# Side-chain replacements in a nanobody designed against ZapA

Target, cell division protein ZapA from Seleniivibrio: MPVYEHKVNINGLQYPLVTDRDKEFVDRVTEMLQNRMNEIKSKINVLDTQKLAVMAALTISAQYLDLKEAAEAADAILDDLLRKSDK

Starting nanobody (VHH), numbered sequentially like the target: QVQLQESGGGLVQAGGSLRLSCAVSGSLSSLYLVGWYRQAPGKQREFVASINSGGSTDYRDSVKGRFTISRDNAKNTVYLQMNSLKPEDTAVYYCNALSGPIVFRPSGDLYWGQGTQVTVSS

Predicted complex (target, then binder):
Amino acid sequence: MPVYEHKVNINGLQYPLVTDRDKEFVDRVTEMLQNRMNEIKSKINVLDTQKLAVMAALTISAQYLDLKEAAEAADAILDDLLRKSDK
Amino acid sequence: QVQLQESGGGLVQAGGSLRLSCAVSGSLSSLYLVGWYRQAPGKQREFVASINSGGSTDYRDSVKGRFTISRDNAKNTVYLQMNSLKPEDTAVYYCNALSGPIVFRPSGDLYWGQGTQVTVSS
Repeated sequence: MPVYEHKVNINGLQYPLVTDRDKEFVDRVTEMLQNRMNEIKSKINVLDTQKLAVMAALTISAQYLDLKEAAEAADAILDDLLRKSDK
Repeated sequence: QVQLQESGGGLVQAGGSLRLSCAVSGSLSSLYLVGWYRQAPGKQREFVASINSGGSTDYRDSVKGRFTISRDNAKNTVYLQMNSLKPEDTAVYYCNALSGPIVFRPSGDLYWGQGTQVTVSS
């Protein structure tokens, strides 16, 4: 798809963004972020949207690093198994 | 900061071929998406082709089968091979790049080149 501009609503505010991904993907990313913010809001009284967003970003960043480390570990195992196939 | 430089434009007869190059000053492998757009005089800029970091490509319907986008990470260059050129392909061709799958505006993470002229004579 061509690159296009899109506006999303996150926690009541509009954010302009640019992407080549379809609306379904953007909606999923937006929903994931909003759900994380809602979860934090349900556990602690955070009145500052900026702090709420930073807390959500930290959680997602940690989850990303966990997934990345797991994927790298799996790749190392696969490389070991496949190294006799050639090159 | 990423800079993009197009080259390979020129004058060609209908039915001919050209290969455009988009040289990336930074690391091409760090870019999520590189695309080609074109603008003819008096018309809006329109999408031509794109290639993402995973090698997935997309094309405007009117160029499918005639144009091929490719990338060479070692040379930090994206190519647009244009075959069976028609007069209606005449335009300034621009490359652009996104640094990620979602980029917030007005950020500078959407980069544009200066353009290269392609003229197809009948």

Every structure and effect described here was computed rather than measured.

## 1. Tyr32→Phe + Asp58→Glu

Introducing Tyr32→Phe + Asp58→Glu was predicted to lower binding. The replacements removed a hydroxyl from CDR1 and lengthened an acidic side chain in CDR2. Neither design could be placed reliably on the target, so contacts offered no explanation. The starting nanobody remained the template.

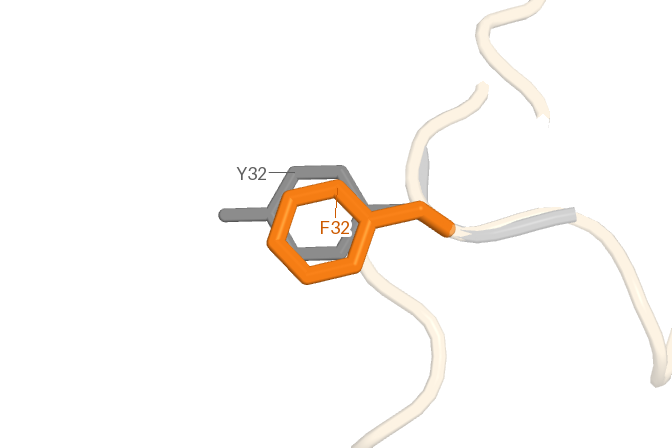
Tyr32→Phe, with the old binder overlaid on the new pose and no target residue near enough to draw (close-ups show old side chains gray, new ones orange and target residues blue). These views use one predicted model apiece and draw its polar contacts as dashes; some don't hold up in repeat predictions, and the text doesn't count them.

## 2. Leu33→Tyr + Phe104→Tyr

Under Leu33→Tyr + Phe104→Tyr, predicted affinity went up, and a defined pose emerged. Tyr33 (CDR1) hydrogen-bonded to the backbone of target Met1 and lay against target Val3 and Asp20, plausibly helped by combining a ring with a hydroxyl. Tyr104 (CDR3) rested on target Tyr15 and Pro16. The pair, whose contributions were inseparable, entered the template.

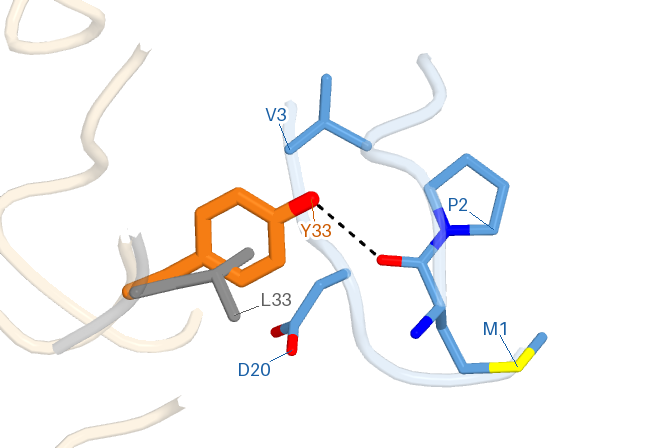
Leu33→Tyr with target Met1, Pro2, Val3 and Asp20.

## 3. Tyr32→Asn + Asn96→Phe + Leu98→Ala

The Tyr32→Asn + Asn96→Phe + Leu98→Ala variant was predicted to bind far more weakly than the template, and its pose was uncertain. In the template, Tyr32 hydrogen-bonded to and leaned on target Asp20. In CDR3, Leu98 covered target Val3 and Thr19, while Asn96 grazed that valine. Shortening Tyr32 and Leu98 may have removed support, or Phe96 may have crowded the site.

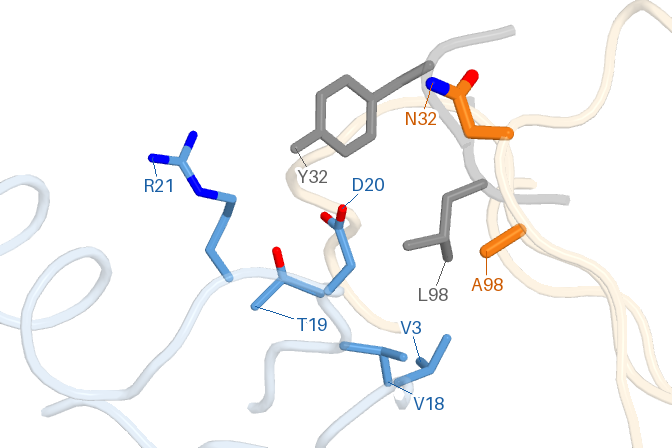
Leu98→Ala and Tyr32→Asn with target Val3, Val18, Thr19, Asp20 and Arg21.

## 4. Tyr32→Phe + Leu98→Gln

Calculations indicated that Tyr32→Phe + Leu98→Gln strongly disfavored complex formation, leaving no dependable pose. Phenylalanine lacked the hydroxyl for bonding to target Asp20, and glutamine brought a polar amide to a position facing target Val3. Either could have been responsible.

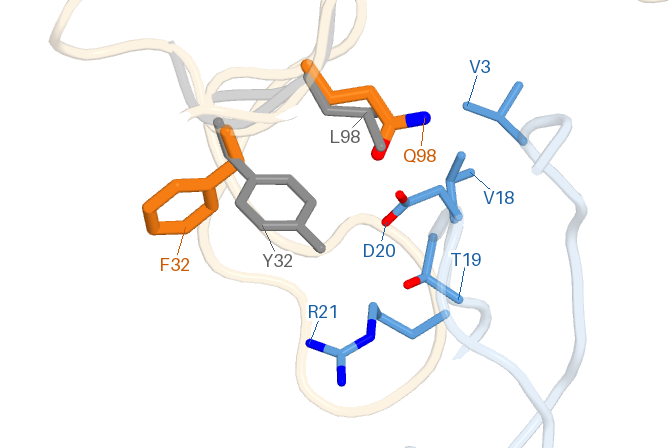
Leu98→Gln and Tyr32→Phe overlaid on the template pose, with target Val3, Val18, Thr19, Asp20 and Arg21.

## 5. Asn96→Ile + Leu98→Lys

Introducing Asn96→Ile + Leu98→Lys was expected to lower binding, and the pose became unclear. Because Tyr32 was retained, changes in CDR3 sufficed for a loss. Lysine's charge probably suited target Val3 poorly, although the branched Ile96 could also have interfered.

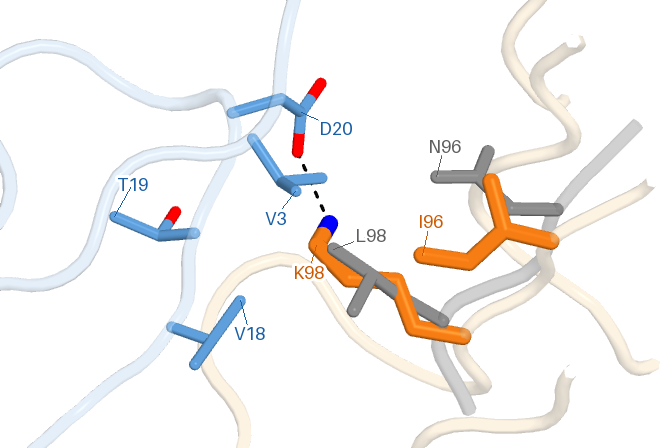
Leu98→Lys and Asn96→Ile with target Val3, Val18, Thr19 and Asp20.

## 6. Tyr32→Arg + Leu98→Pro

Under Tyr32→Arg + Leu98→Pro, modelled affinity fell sharply. Arginine could in principle have paired with target Asp20, but no reliable pose was found. Proline may have distorted the CDR3 backbone while giving up leucine's packing on target Val3 and Thr19.

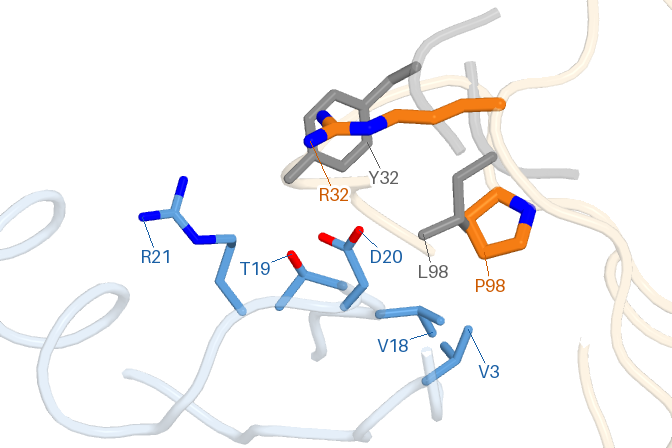
Leu98→Pro and Tyr32→Arg with target Val3, Val18, Thr19, Asp20 and Arg21.

## 7. Ser50→Lys + Arg105→Gly

With Ser50→Lys + Arg105→Gly, the nanobody was predicted to bind far more weakly, without a settled pose. Ser50 (CDR2) had hydrogen-bonded to the backbone of target Met1, where lysine might not fit. Arg105 (CDR3) had formed a salt bridge with target Glu5, a main-chain hydrogen bond with target Pro16, and packing contacts with both and target Val18. Glycine could supply neither the charge nor the side-chain packing.

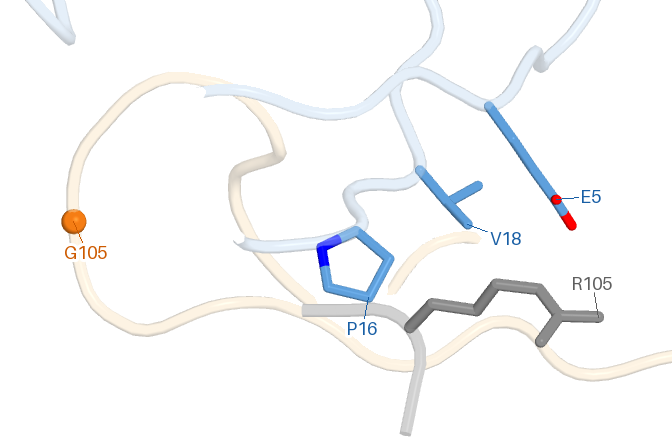
Arg105→Gly overlaid on the template pose, with target Glu5, Pro16 and Val18.

## 8. Asp58→Tyr + Arg105→Lys

Calculations indicated that Asp58→Tyr + Arg105→Lys favored complex formation. Lys105 preserved all of arginine's contacts, suggesting that either long, basic side chain could serve target Glu5. Position 58 exchanged a hydrogen bond to the backbone of target Met1 for aromatic packing against that residue, a possible source of the gain. Both replacements were carried forward.

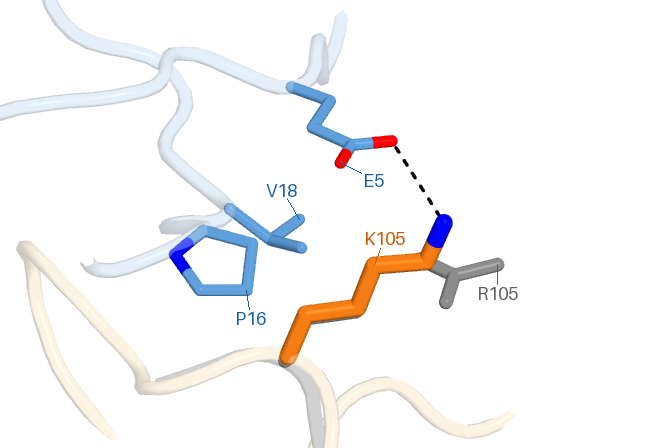
Arg105→Lys with target Glu5, Pro16 and Val18.

## 9. Asn96→Asp + Leu110→Thr

Introducing Asn96→Asp + Leu110→Thr was predicted to lower binding greatly, and no clear pose remained. Both original CDR3 residues had only brushed target Val3, with Leu110 also skimming target Val18. Such light contacts did not explain so large a loss, though added charge and polarity near these valines may have been costly.

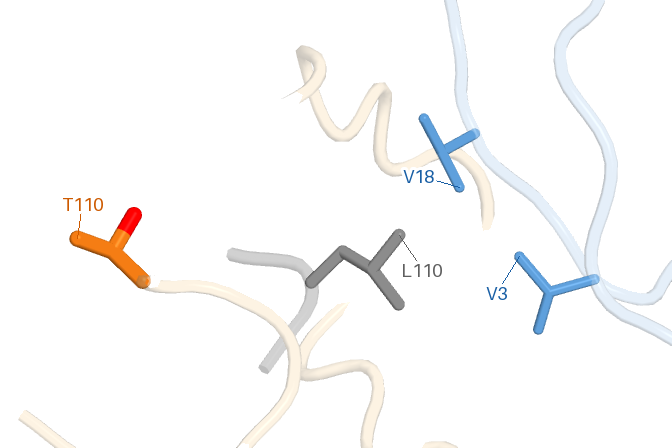
Leu110→Thr overlaid on the template pose, with target Val3 and Val18.

## 10. Tyr58→Phe + Leu98→Asp + Leu110→Ile

Under Tyr58→Phe + Leu98→Asp + Leu110→Ile, computed affinity dropped steeply and the pose was unresolved. Phe58 kept the ring that had met target Met1, and Ile110 remained hydrophobic. Asp98, which put a charge where leucine had covered target Val3 and Thr19, was the likeliest cause but was not tested alone.

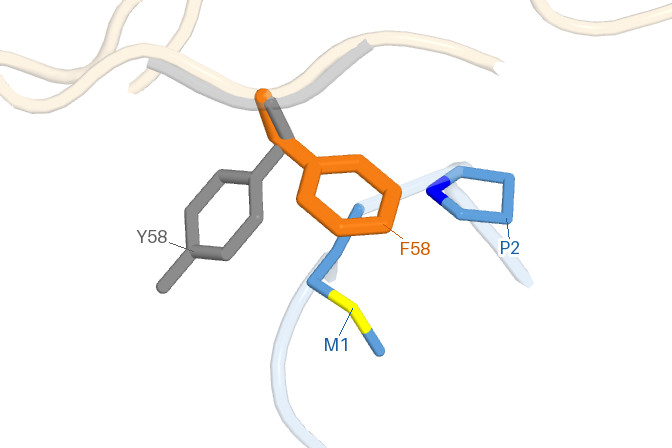
Tyr58→Phe overlaid on the template pose, with target Met1 and Pro2.

## 11. Tyr33→Phe + Ile102→Val

The Tyr33→Phe + Ile102→Val variant was expected to bind more weakly than the template. Phe33 still lay against target Val3 and Asp20, but the hydrogen bonds from positions 33 and 50 to the backbone of target Met1 disappeared. In CDR3, the shorter Val102 retained target Leu17 and Phe25 but no longer reached target Val29. Both the hydroxyl and isoleucine's reach may have mattered.

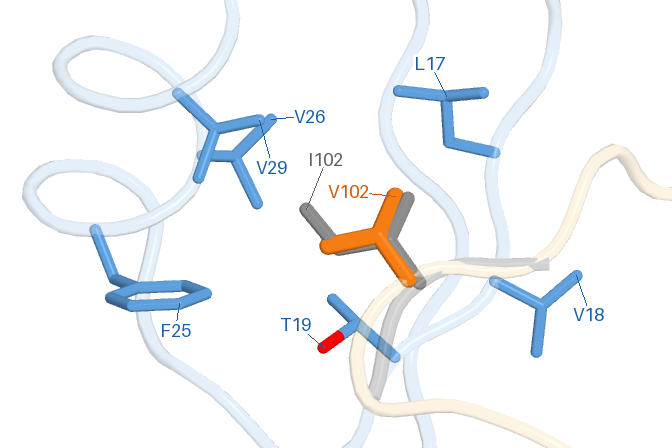
Ile102→Val with target Leu17, Val18, Thr19, Phe25, Val26 and Val29.

## 12. Asn52→Arg + Gly54→Asp

Calculations indicated that Asn52→Arg + Gly54→Asp favored complex formation. Neither CDR2 position had previously engaged the target consistently, and Asp54 still did not. Arg52 formed a salt bridge with target Asp20 and lay against target Arg21, so the new pairing probably outweighed repulsion between the arginines. This variant became the template.

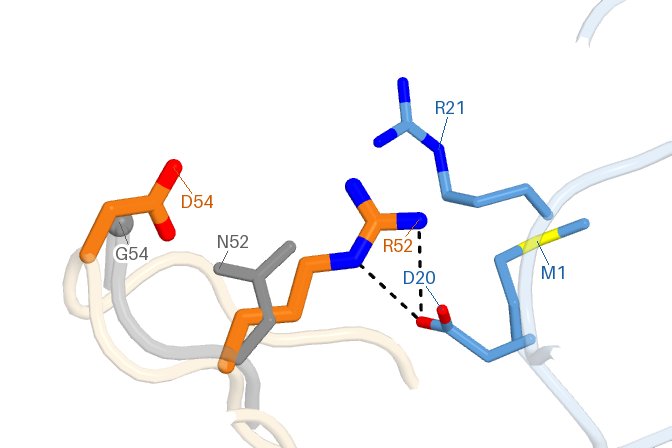
Asn52→Arg and Gly54→Asp with target Met1, Asp20 and Arg21.

## 13. Pro101→Ala + Leu110→Phe

Introducing Pro101→Ala + Leu110→Phe was predicted to leave binding essentially intact. Ala101 (CDR3) kept the backbone hydrogen bond to target Thr19, which apparently did not require proline. Leu110 now packed against target Val3 and Val18, whereas Phe110 met only the latter, and Arg52 lost its packing with target Arg21. The template was unchanged.

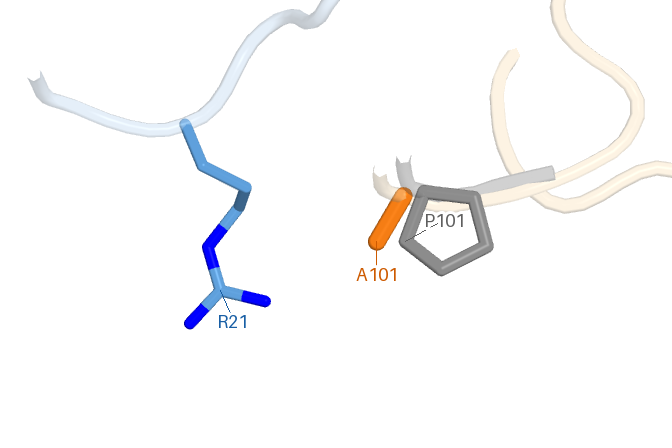
Pro101→Ala with target Arg21.

## 14. Arg52→Gly + Leu98→Gly + Val103→Pro

Under Arg52→Gly + Leu98→Gly + Val103→Pro, predicted affinity went down markedly, with no trustworthy pose. The glycines removed the side chains that had engaged target Asp20, Val3 and Thr19. Proline, lacking an amide hydrogen, may also have broken the main-chain pairing of CDR3 Val103 with target Val18.

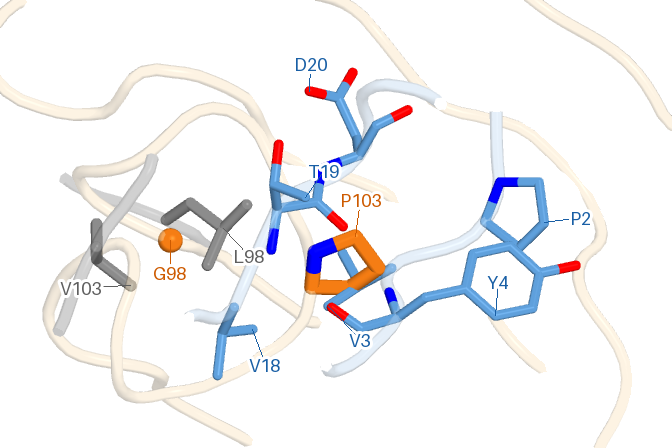
Val103→Pro and Leu98→Gly overlaid on the template pose, with target Pro2, Val3, Tyr4, Val18, Thr19 and Asp20.

## 15. Arg52→Asp + Pro101→Lys

With Arg52→Asp + Pro101→Lys, the nanobody was modelled as binding more weakly than the template. Asp52 formed a salt bridge with target Arg21 but sat near the like-charged target Asp20. Lys101 kept the backbone bond to target Thr19 and added packing on target Arg21 and Phe25. Elsewhere, framework Tyr37 lost its packing on target Pro2, as did Leu110 on target Val3, suggesting that the new contacts cost some of the overall fit.

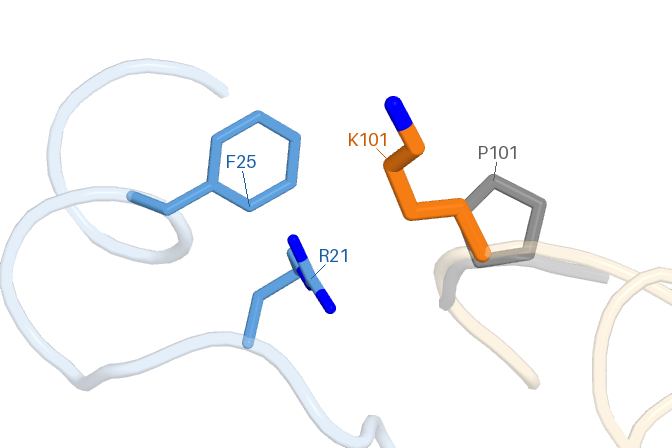
Pro101→Lys with target Arg21 and Phe25.

## 16. Tyr104→Ile + Pro106→Asp + Leu110→Phe

Calculations indicated that Tyr104→Ile + Pro106→Asp + Leu110→Phe favored complex formation. Ile104 stayed on target Tyr15, but positions 104 and 106 both released target Pro16, leaving Asp106 without a lasting contact. Phe110 covered target Val3 and Val18, and Leu98 gained contact with target Val18. Closer packing around that valine may have helped, though the contacts only partly explained the gain. All three CDR3 replacements were kept.

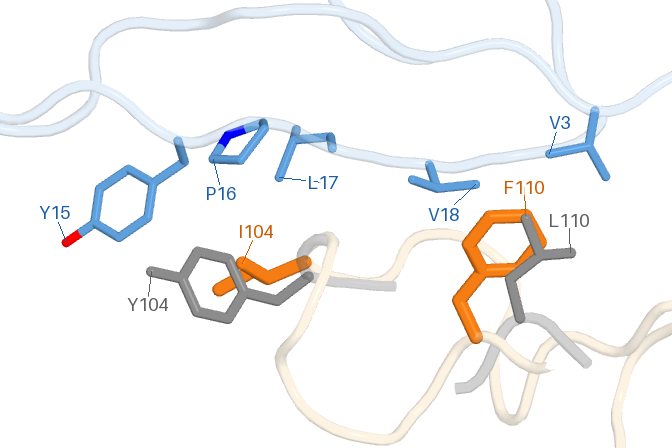
Tyr104→Ile and Leu110→Phe with target Val3, Tyr15, Pro16, Leu17 and Val18.

## Final design and target preferences

Variant 16 was the best design and also carried the replacements from variants 2, 8 and 12. It was predicted to bind far better than the starting nanobody, with moderate confidence in the modelled interface.

Final sequence: QVQLQESGGGLVQAGGSLRLSCAVSGSLSSLYYVGWYRQAPGKQREFVASIRSDGSTYYRDSVKGRFTISRDNAKNTVYLQMNSLKPEDTAVYYCNALSGPIVIKDSGDFYWGQGTQVTVSS

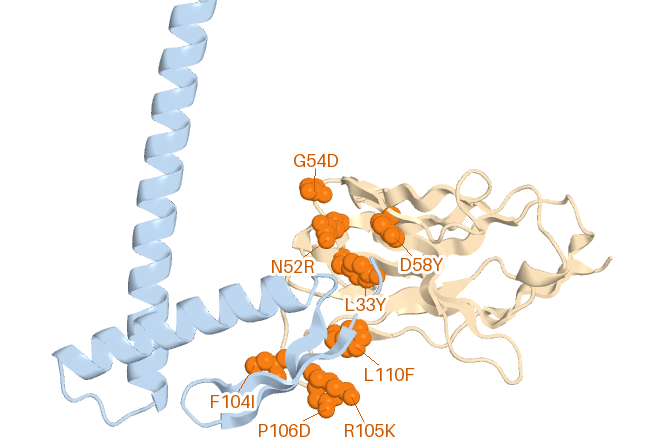
The final complex, with the target pale blue, the binder pale orange and side chains differing from the start as orange spheres.

The predictions favored a CDR3 that paired through its backbone with the target strand, Val103 to target Val18 and Lys105 to target Pro16. Hydrophobic side chains surrounded this pairing: Leu98 and Phe110 over target Val3 and Val18, Ile104 on target Tyr15, and Ile102 against target Leu17 and helical Phe25, Val26 and Val29.

At the target's N-terminus, the models favored hydrogen bonds to its backbone from Tyr33, Ser50 and framework Tyr37, with aromatic packing from Tyr58 and framework Phe47. Target Asp20 was best served by binder Tyr32 and Arg52, and target Glu5 by lysine or arginine at binder position 105.

Because replacements were always combined, the cautions remained inferences. The predictions chiefly argued against small, polar, charged or proline residues at binder position 98. They also disfavored variants that replaced Tyr32, removed the Tyr33 hydroxyl, shortened Ile102, put proline at 103 or gave up the positive charge at 52 or 105.